# Reshaping a nanobody against a Cohnella DUF6572 protein

The target is a DUF6572 domain-containing protein from Cohnella, or possibly one domain of it. Its site is mostly helical, with hydrophobic side chains set among polar and charged ones.

Target sequence: MSISESNVVDFIGTDRNENKVYLSISDHLGWTEAEEYNHLLLLQEKLNTYIEFVKSGQIYEDYPDACDKKIEIVLYSKFEISPIVREFLTRAEGFLRELGITLNQITKSE

Starting binder, a 125-residue nanobody: EVQLVESGGGLVQPGGSLRLSCAASGVTSNVLAMGWFRQAPGKGREFVATHARSTDYERTNYADSVKGRFTISRDNAGNSVYLQMNSLRAEDTAVYYCLFVRLTVGGRINLRFYWGQGTQVTVSS

Predicted starting complex, target first:
């Protein structure tokens, strides 16, 4: 499951030692000037799917253990993000924080 | 609602120059990028150039086919974007579309792509 499947939550997990639920996005796509604008559209739709999953309460129906935990979305990118993507994520992070959701981005070179 | 109006297209001989302009009307805050795309008859819309600016970076990008010949620029107020096209070739013949990319938030995350109506560039002897 990946960013290309906009209607799906790729992964959900908990950290035994943290009071958190992680919602992960697997992003294998590149950020060249030819790619990044279509890629941003996919990322927007993926984030909105995750937002609705939380806001609707579906997360608690599917994963009762998520109750009373902090929710974090983690974007795992195969490739280093570009400056326009960083600006997008900064604005998305601010919005998500108002909803009680944290957003983090990690580039995995392997 | 943002509206974009392109101008500056026309008929030009190979090796000639044109300068395209795109003026935005309406609210232009929260613009992530501005750019130019083109579409030749029977083909899809093709990337030409973009200009992205934020508080901590400024970046221009060009398709390989236009590097060194085309220059994108933006006025200081950010309401207009320009494309200087030099050393024009027949393969540059297309309708050129201006693009603004905005990001707004409200209930959800909304990227919005605003396209102009297009301006015809014809390079022909």
């Amino acid at each position: 499951m990946s960013i290309s499947e906009s209607n799906v939550v790729d992964f959900i997990g908990t950290d035994r030692n943290e009071n958190k639920v992680y919602l992960s996005i697997s992003d294998h796509l590149g950020w060249t000037e030819a790619e990044e604008y279509n890629h941003l559209l996919l990322l927007q739709e993926k984030l909105n799917t995750y937002i609705e999953f939380v806001k609707s309460g579906q997360i608690y129906e599917d994963y009762p253990d998520a109750c009373d935990k902090k929710i974090e979305i983690v974007l795992y990118s195969k490739f280093e993000i570009s400056p326009i993507v960083r600006e997008f994520l900064t604005r998305a992070e601010g919005f998500l924080r108002e909803l009680g959701i944290t957003l983090n981005q990690i580039t995995k070179s392997e | 609602e943002v509206q974009l109006v392109e101008s500056g297209g026309g008929l030009v001989q190979p090796g000639g120059s044109l300068r395209l302009s795109c003026a935005a009307s309406g609210v232009t805050s929260n613009v992530l990028a501005m750019g130019w795309f083109r579409q030749a008859p029977g083909k899809g819309r093709e990337f030409v150039a973009t200009h992205a600016r934020s508080t901590d970076y400024e970046r221009t990008n060009y398709a390989d086919s236009v590097k060194g010949r085309f220059t994108i620029s933006r006025d200081n107020a950010g309401n207009s974007v320009y494309l200087q096209m030099n050393s024009l070739r027949a393969e540059d013949t297309a309708v050129y579309y201006c693009l603004f990319v905005r990001l707004t938030v409200g209930g959800r995350i909304n990227l919005r792509f605003y396209w102009g109506q297009g301006t015809q560039v014809t390079v022909s002897s």

Numbering is sequential along each chain and follows no antibody scheme. Every structure and binding outcome here is a computed prediction, not a measurement.

Initially, the binder's CDR3 loop supplies most of the interface, reaching target residues from Tyr37 to Lys55 as well as Phe88, Arg91 and Phe95. Each round makes its changes in the parent sequence, the best binder so far.

## Round 1: p.Ala33Ser

Is predicted binding better after p.Ala33Ser, or not? Better, yes. In CDR1, alanine only grazes target Ile84, whereas serine settles against it. Binder Asn61 also gains a hydrogen bond to target Glu33. The small added hydroxyl probably improves the fit, and Ser33 joins the parent sequence.

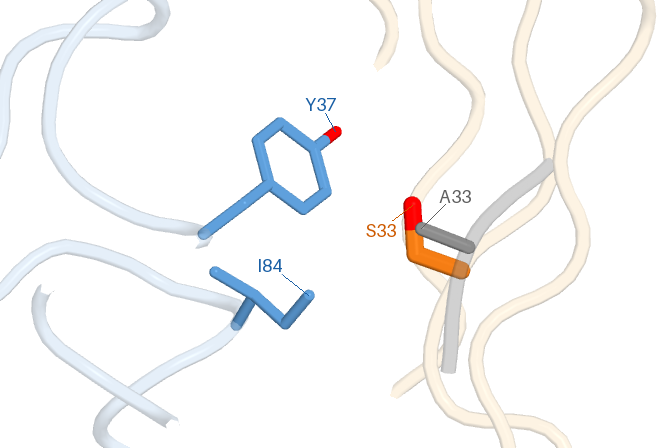
The p.Ala33Ser change near target Tyr37 and Ile84, with the old side chain gray, the new one orange and target residues blue. These views use one predicted model apiece and draw its polar contacts as dashes; the text follows the consensus of the predictions, so the two can differ.

## Round 2: p.Leu99Tyr

Is p.Leu99Tyr an upgrade? No, a large predicted downgrade. Leu99 in CDR3 rests against target Tyr37, and the variant cannot be placed reliably. A bulky, rigid ring may not fit here. Leucine stays.

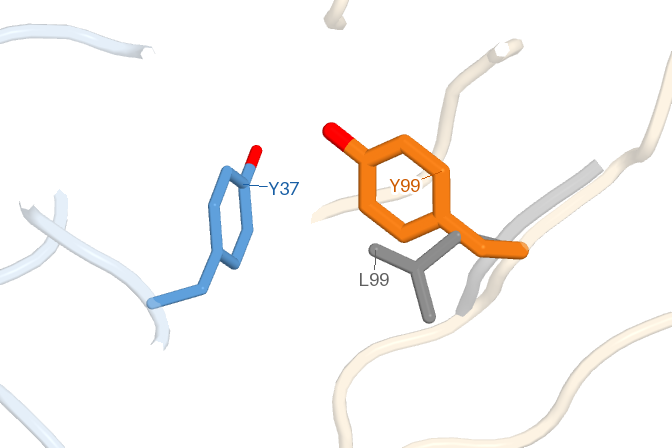
The p.Leu99Tyr variant laid onto the parent's pose beside target Tyr37.

## Round 3: p.Leu32Phe + p.Arg59Ser + p.Leu103Pro + p.Gly107His

What is the expected effect of these changes on binding? They are expected to diminish it greatly. In the parent, Leu32 and Leu103 both meet target Phe88 and Arg91, Arg59 meets target Pro83, and the Gly107 backbone hydrogen-bonds to target Lys55. No dependable complex emerges. Crowding or a proline-distorted CDR3 could be responsible, but no change is isolated, and none is kept.

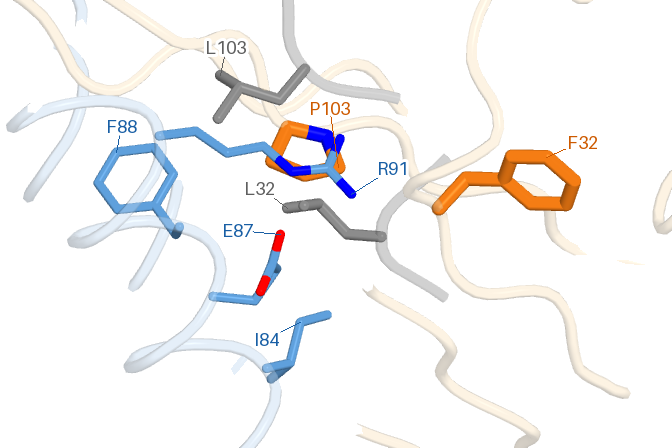
Changes p.Leu32Phe + p.Leu103Pro laid onto the parent's pose near target Ile84, Glu87, Phe88 and Arg91.

## Round 4: p.Leu32His + p.Leu99Val + p.Val101Ala + p.Gly106Arg

Is modelled binding better after this set, or not? Not. It's far worse, and the binder's placement becomes uncertain. The set shortens two side chains that contact target Tyr37, makes binder position 32 polar beside target Ile84 and Phe88, and adds charge near target Phe95. Lost hydrophobic contact is a plausible shared cause. The parent sequence stands.

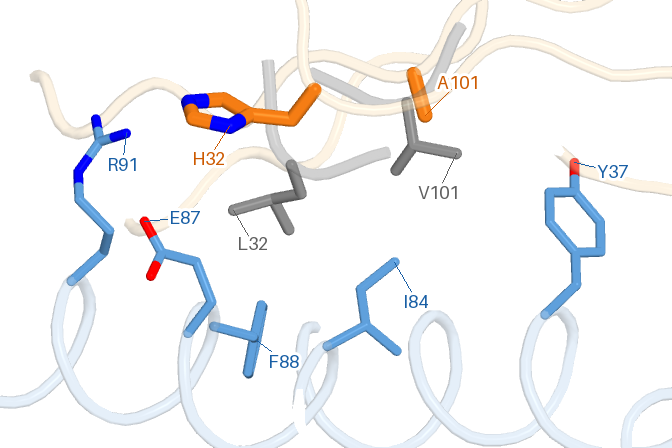
Changes p.Leu32His + p.Val101Ala with target Tyr37, Ile84, Glu87, Phe88 and Arg91.

## Round 5: p.Ile109Asn

Is p.Ile109Asn an upgrade? No, a steep downgrade in predicted binding. Ile109 in CDR3 nestles among target Gln44, Leu47, Ile51, Phe88 and Phe95, while its backbone hydrogen-bonds to target Asn48. Asparagine yields no trustworthy arrangement, probably because this largely oily pocket cannot repay an amide for shedding its water. Isoleucine stays.

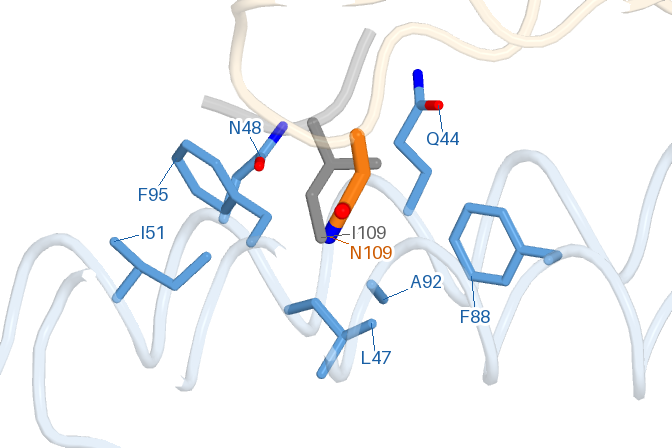
The p.Ile109Asn change among target Gln44, Leu47, Asn48, Ile51, Phe88 and Phe95.

## Round 6: p.Val105Glu

In short, what should p.Val105Glu do to binding? It is expected to diminish it sharply. Val105 in CDR3 leans on target Phe95, and the variant finds no convincing position. A carboxylate is presumably a poor partner for that nonpolar ring. The change is dropped.

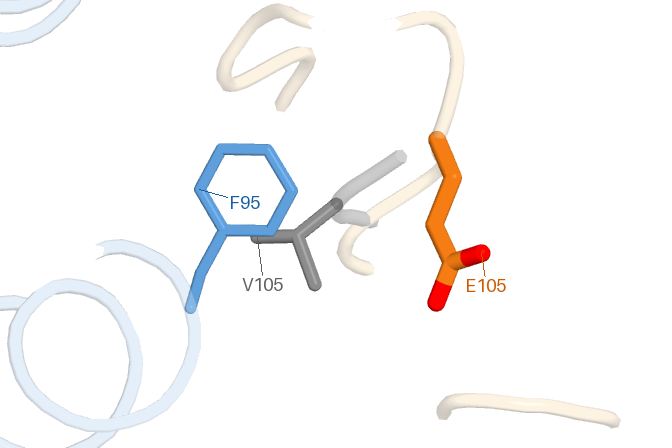
The p.Val105Glu change beside target Phe95.

## Round 7: p.Val31Pro + p.Ser54Thr + p.Thr55Asp + p.Leu103Ile

Is predicted binding better after these changes, or not? Not. It's much worse. In the parent, target Arg91 hydrogen-bonds to the binder's Val31 backbone and touches its Leu103, while target Glu87 hydrogen-bonds to binder Ser54. The variant's geometry is unresolved. Proline could bend CDR1, or aspartate could repel target Glu87, but the effects cannot be separated. All are discarded.

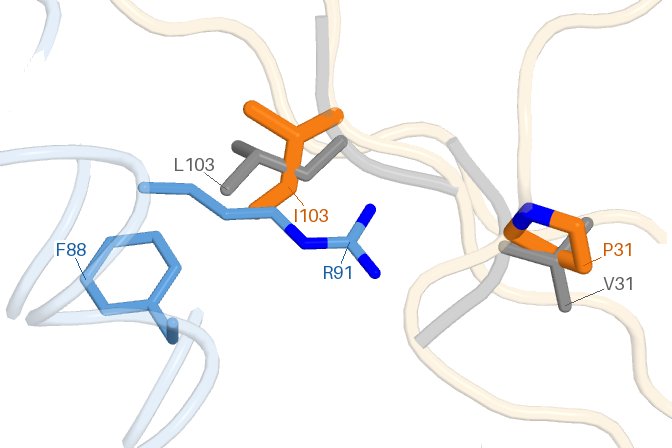
Changes p.Leu103Ile + p.Val31Pro near target Phe88 and Arg91.

## Round 8: p.Phe113Met

Is p.Phe113Met an upgrade? No, more of a predicted sidegrade. Both CDR3 side chains cover target Tyr37 and Leu41, suggesting that a ring is unnecessary. Elsewhere, gains and losses may cancel: binder Arg59 gains a salt bridge to target Glu33, for example, while binder Val31 loses its bond to target Arg91. Phenylalanine stays.

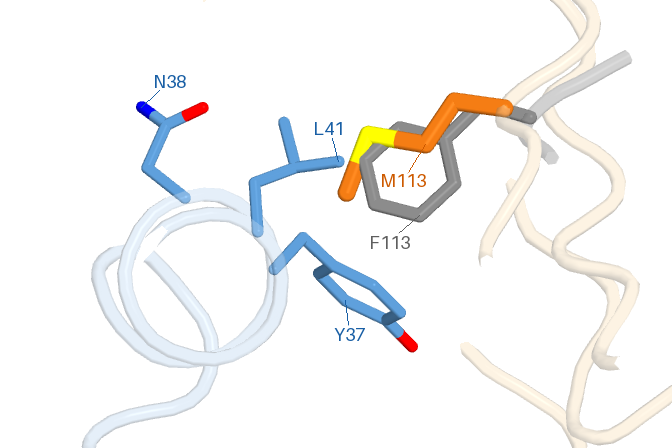
The p.Phe113Met change with target Tyr37, Asn38 and Leu41.

## Round 9: p.Gly107Asn

What effect on binding is expected from p.Gly107Asn? It is expected to diminish binding. This CDR3 position keeps its backbone hydrogen bond to target Lys55, but binder Val31 loses its own to target Arg91. Round 8 tolerates that same loss, so contacts do not fully explain the result. Glycine stays.

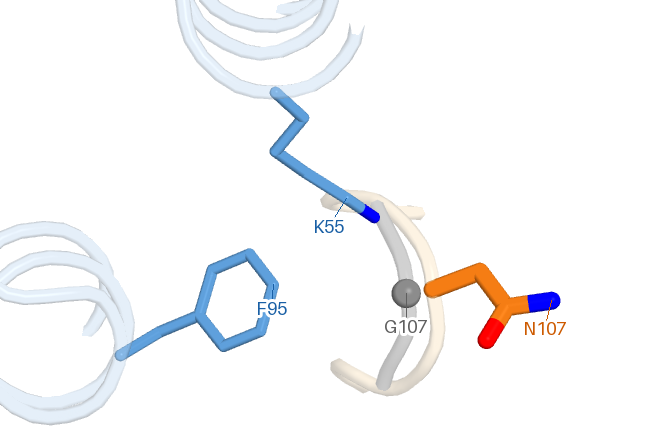
The p.Gly107Asn change near target Lys55 and Phe95.

## Round 10: p.Leu99Val

Is computed binding better after p.Leu99Val, or not? Not better; about unchanged. Valine still reaches target Tyr37, which binder Trp115 now touches too. Position 99 apparently accepts a smaller side chain, so this change alone does not account for round 4. The parent sequence keeps leucine.

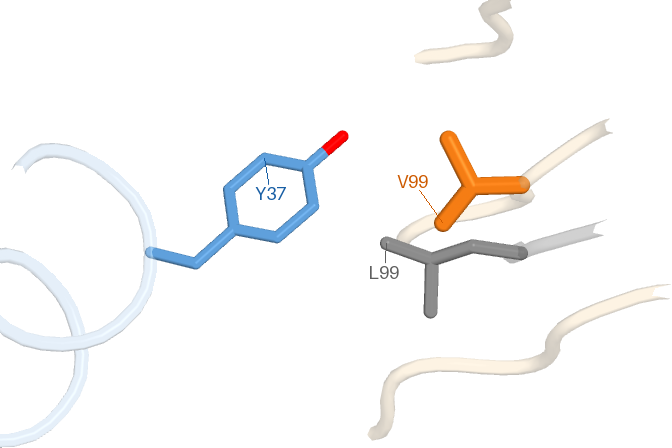
The p.Leu99Val change beside target Tyr37.

## Round 11: p.Ala52Val

Is p.Ala52Val an upgrade? Yes, a large predicted upgrade. Ala52 in CDR2 has no consistent contact, whereas valine reaches target Pro83, Ile84 and Glu87. The backbone of binder Arg53 also gains a hydrogen bond to target Arg91. The extra methyl groups likely fill a gap against the helix. Val52 is carried forward.

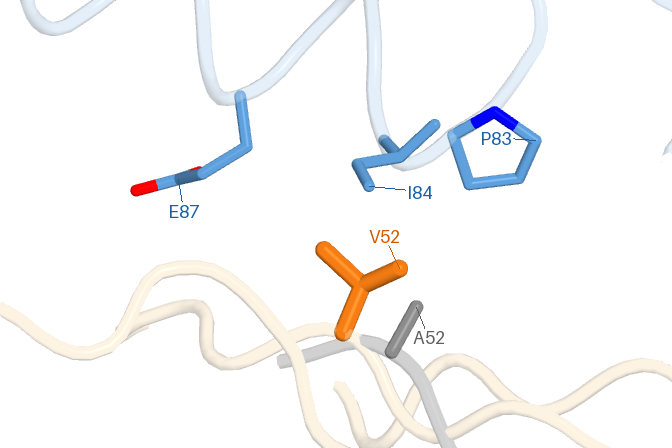
The p.Ala52Val change with target Pro83, Ile84 and Glu87.

## Round 12: p.Arg53Pro + p.Ser54Leu + p.Ile109Pro + p.Asn110Thr

Briefly, how should this combination affect binding? It is expected to diminish it severely. The binder shifts, and its Pro109 lies against target Arg91, Ala92 and Phe95, abandoning much of isoleucine's pocket. Binder positions 53 and 109 lose their backbone hydrogen bonds, and new contacts, such as Leu54 with target Pro83, do not compensate. The prolines, rigid and lacking a backbone NH, are plausible but unproven causes. Nothing is kept.

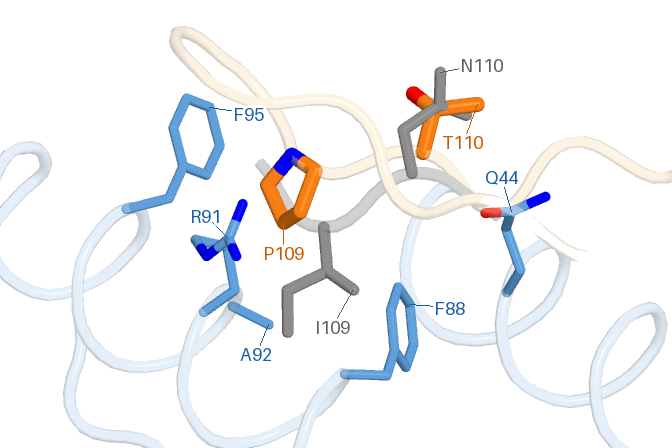
Changes p.Ile109Pro + p.Asn110Thr, with the old binder laid onto the new pose, near target Gln44, Phe88, Arg91, Ala92 and Phe95.

## Round 13: p.Gly106Asp

Is predicted binding better after p.Gly106Asp, or not? Not better; essentially unchanged. Gly106 in CDR3 merely brushes target Phe95, and aspartate makes no lasting contact. Its charge probably faces solvent, unlike one at neighboring position 105. The parent sequence stands.

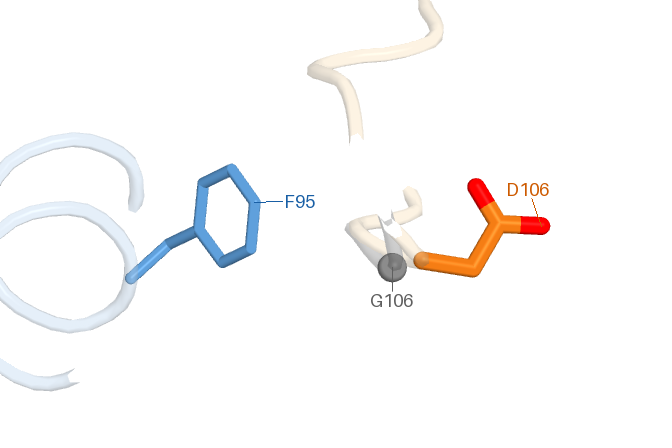
The p.Gly106Asp change near target Phe95.

## Round 14: p.Ser33Thr

Is p.Ser33Thr an upgrade? No, a predicted downgrade. Both residues sit against target Ile84, so the contacts offer no explanation. Since serine outperforms both alanine and threonine, the space may suit a hydroxyl but not an additional methyl branch. Serine stays.

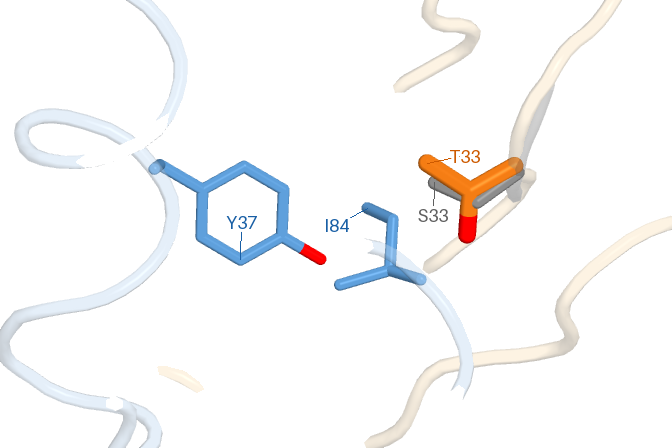
The p.Ser33Thr change near target Tyr37 and Ile84.

## Round 15: p.Leu111Phe

What is the expected effect of p.Leu111Phe? It is expected to diminish binding greatly. Either CDR3 residue contacts target Leu40, Leu41, Gln44 and Phe88, with a backbone hydrogen bond to that glutamine. Binder Ile109 loses touch with target Gln44, which hardly explains so large a fall. The ring may strain a snug pocket. Leucine stays.

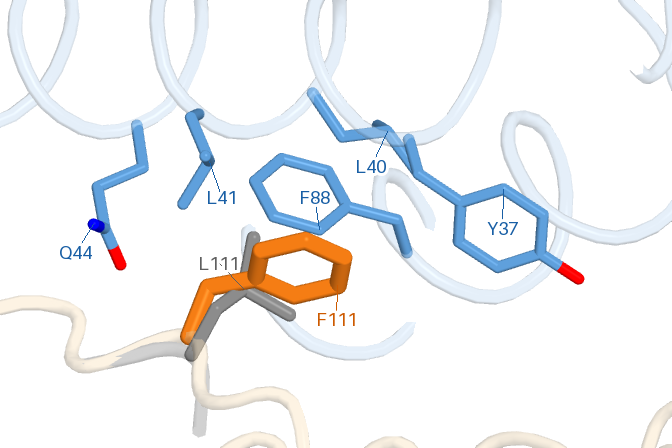
The p.Leu111Phe change among target Tyr37, Leu40, Leu41, Gln44 and Phe88.

## Round 16: p.Val31Ile + p.Ser54Gly + p.Val105Leu + p.Gly106Asp

Is modelled binding better after these changes, or not? Better, yes. Binder Leu105 retains contact with target Phe95 and extends to target Arg91, to which binder Ile31 preserves the backbone hydrogen bond. Binder positions 54 and 106 remain marginal. Leucine's longer reach may help, but only p.Gly106Asp has a separate test, where it is neutral. All four enter the parent sequence.

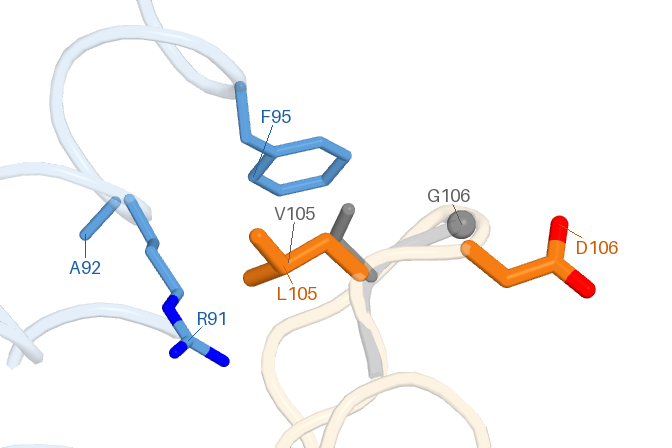
Changes p.Val105Leu + p.Gly106Asp near target Arg91, Ala92 and Phe95.

## Round 17: p.Thr104Ile

Is p.Thr104Ile an upgrade? No, a sidegrade in the prediction. Neither CDR3 residue steadily engages the target, so the added hydrophobic surface probably goes unused. Binder Arg59 approaches the like-charged target Arg86 without an evident net cost. Threonine stays.

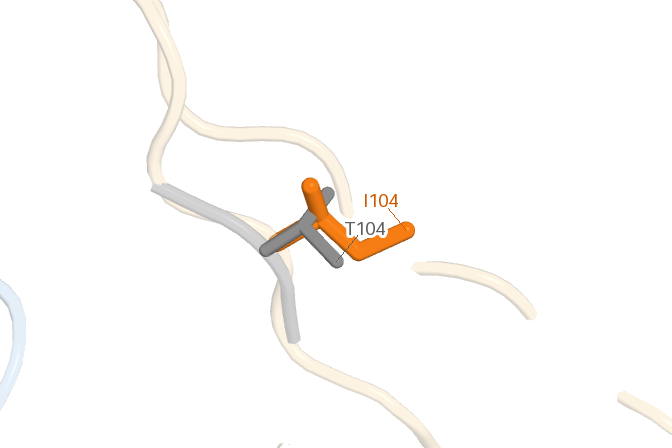
The p.Thr104Ile change, with no target residue close enough to draw.

## Round 18: p.Thr50Ala + p.Leu99Lys + p.Leu105Phe + p.Gly107Ala

What should this set do to binding? It is expected to have essentially no effect. Binder Lys99 still meets target Tyr37, perhaps through its flexible hydrocarbon stem, and binder Phe105 adds contact with target Ala92. Binder positions 50 and 107 only skim the surface, before and after, while binder Asn61 loses its hydrogen bond to target Glu33. Opposing effects may cancel. The parent sequence stands.

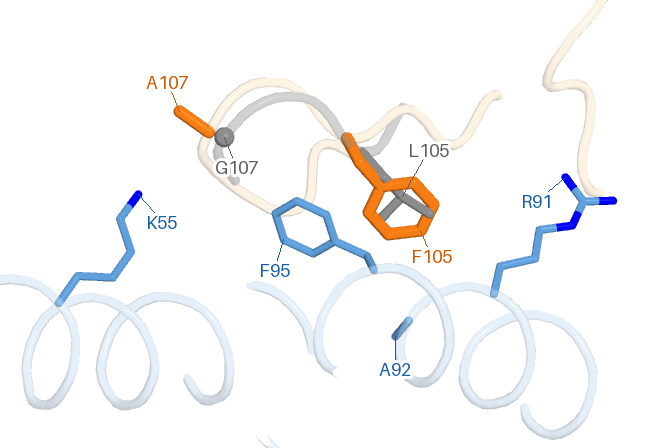
Changes p.Leu105Phe + p.Gly107Ala near target Lys55, Arg91, Ala92 and Phe95.

## The resulting design

The best design comes from round 16 and carries p.Val31Ile + p.Ala33Ser + p.Ala52Val + p.Ser54Gly + p.Val105Leu + p.Gly106Asp. It is predicted to bind far better than the starting nanobody, with a confidently modelled interface.

Final sequence: EVQLVESGGGLVQPGGSLRLSCAASGVTSNILSMGWFRQAPGKGREFVATHVRGTDYERTNYADSVKGRFTISRDNAGNSVYLQMNSLRAEDTAVYYCLFVRLTLDGRINLRFYWGQGTQVTVSS

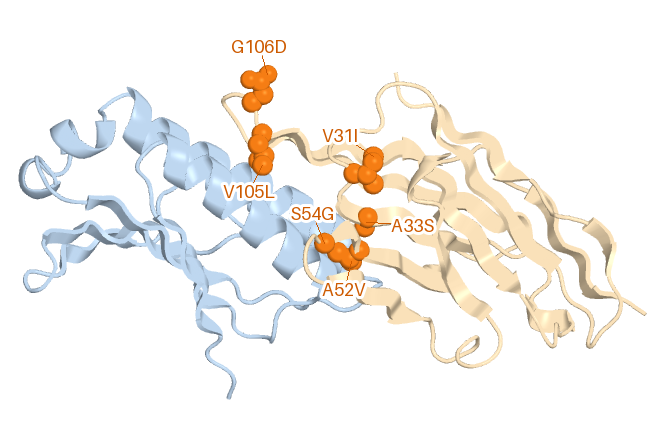
The whole final complex, with the target pale blue, the binder pale orange and side chains that differ from the start as orange spheres.

## What this target wants from a binder

The predictions favor a hydrophobic CDR3 laid against the target's helices. Binder Ile109 and Leu111 form its core, sharing target Phe88 and making backbone hydrogen bonds to target Asn48 and Gln44, respectively. Both appear to need aliphatic side chains of about their present size. Binder position 105 favors a nonpolar partner for target Phe95. Around target Tyr37 there is more latitude, with leucine or valine serving at binder position 99 and phenylalanine or methionine at 113.

Near target Ile84, the predictions favor small, closely fitted binder residues: serine at 33 and especially valine at 52. Binder Leu32 and Leu103 add contact with target Phe88, though neither is tested alone, while positions 104 and 106 seem permissive.

In the binder, the predictions disfavor a polar amide at 109, negative charge at 105, aromatic bulk at 99 or 111, threonine at 33 and asparagine at 107. Prolines in the contacting loops also merit caution, although that evidence comes only from combined changes.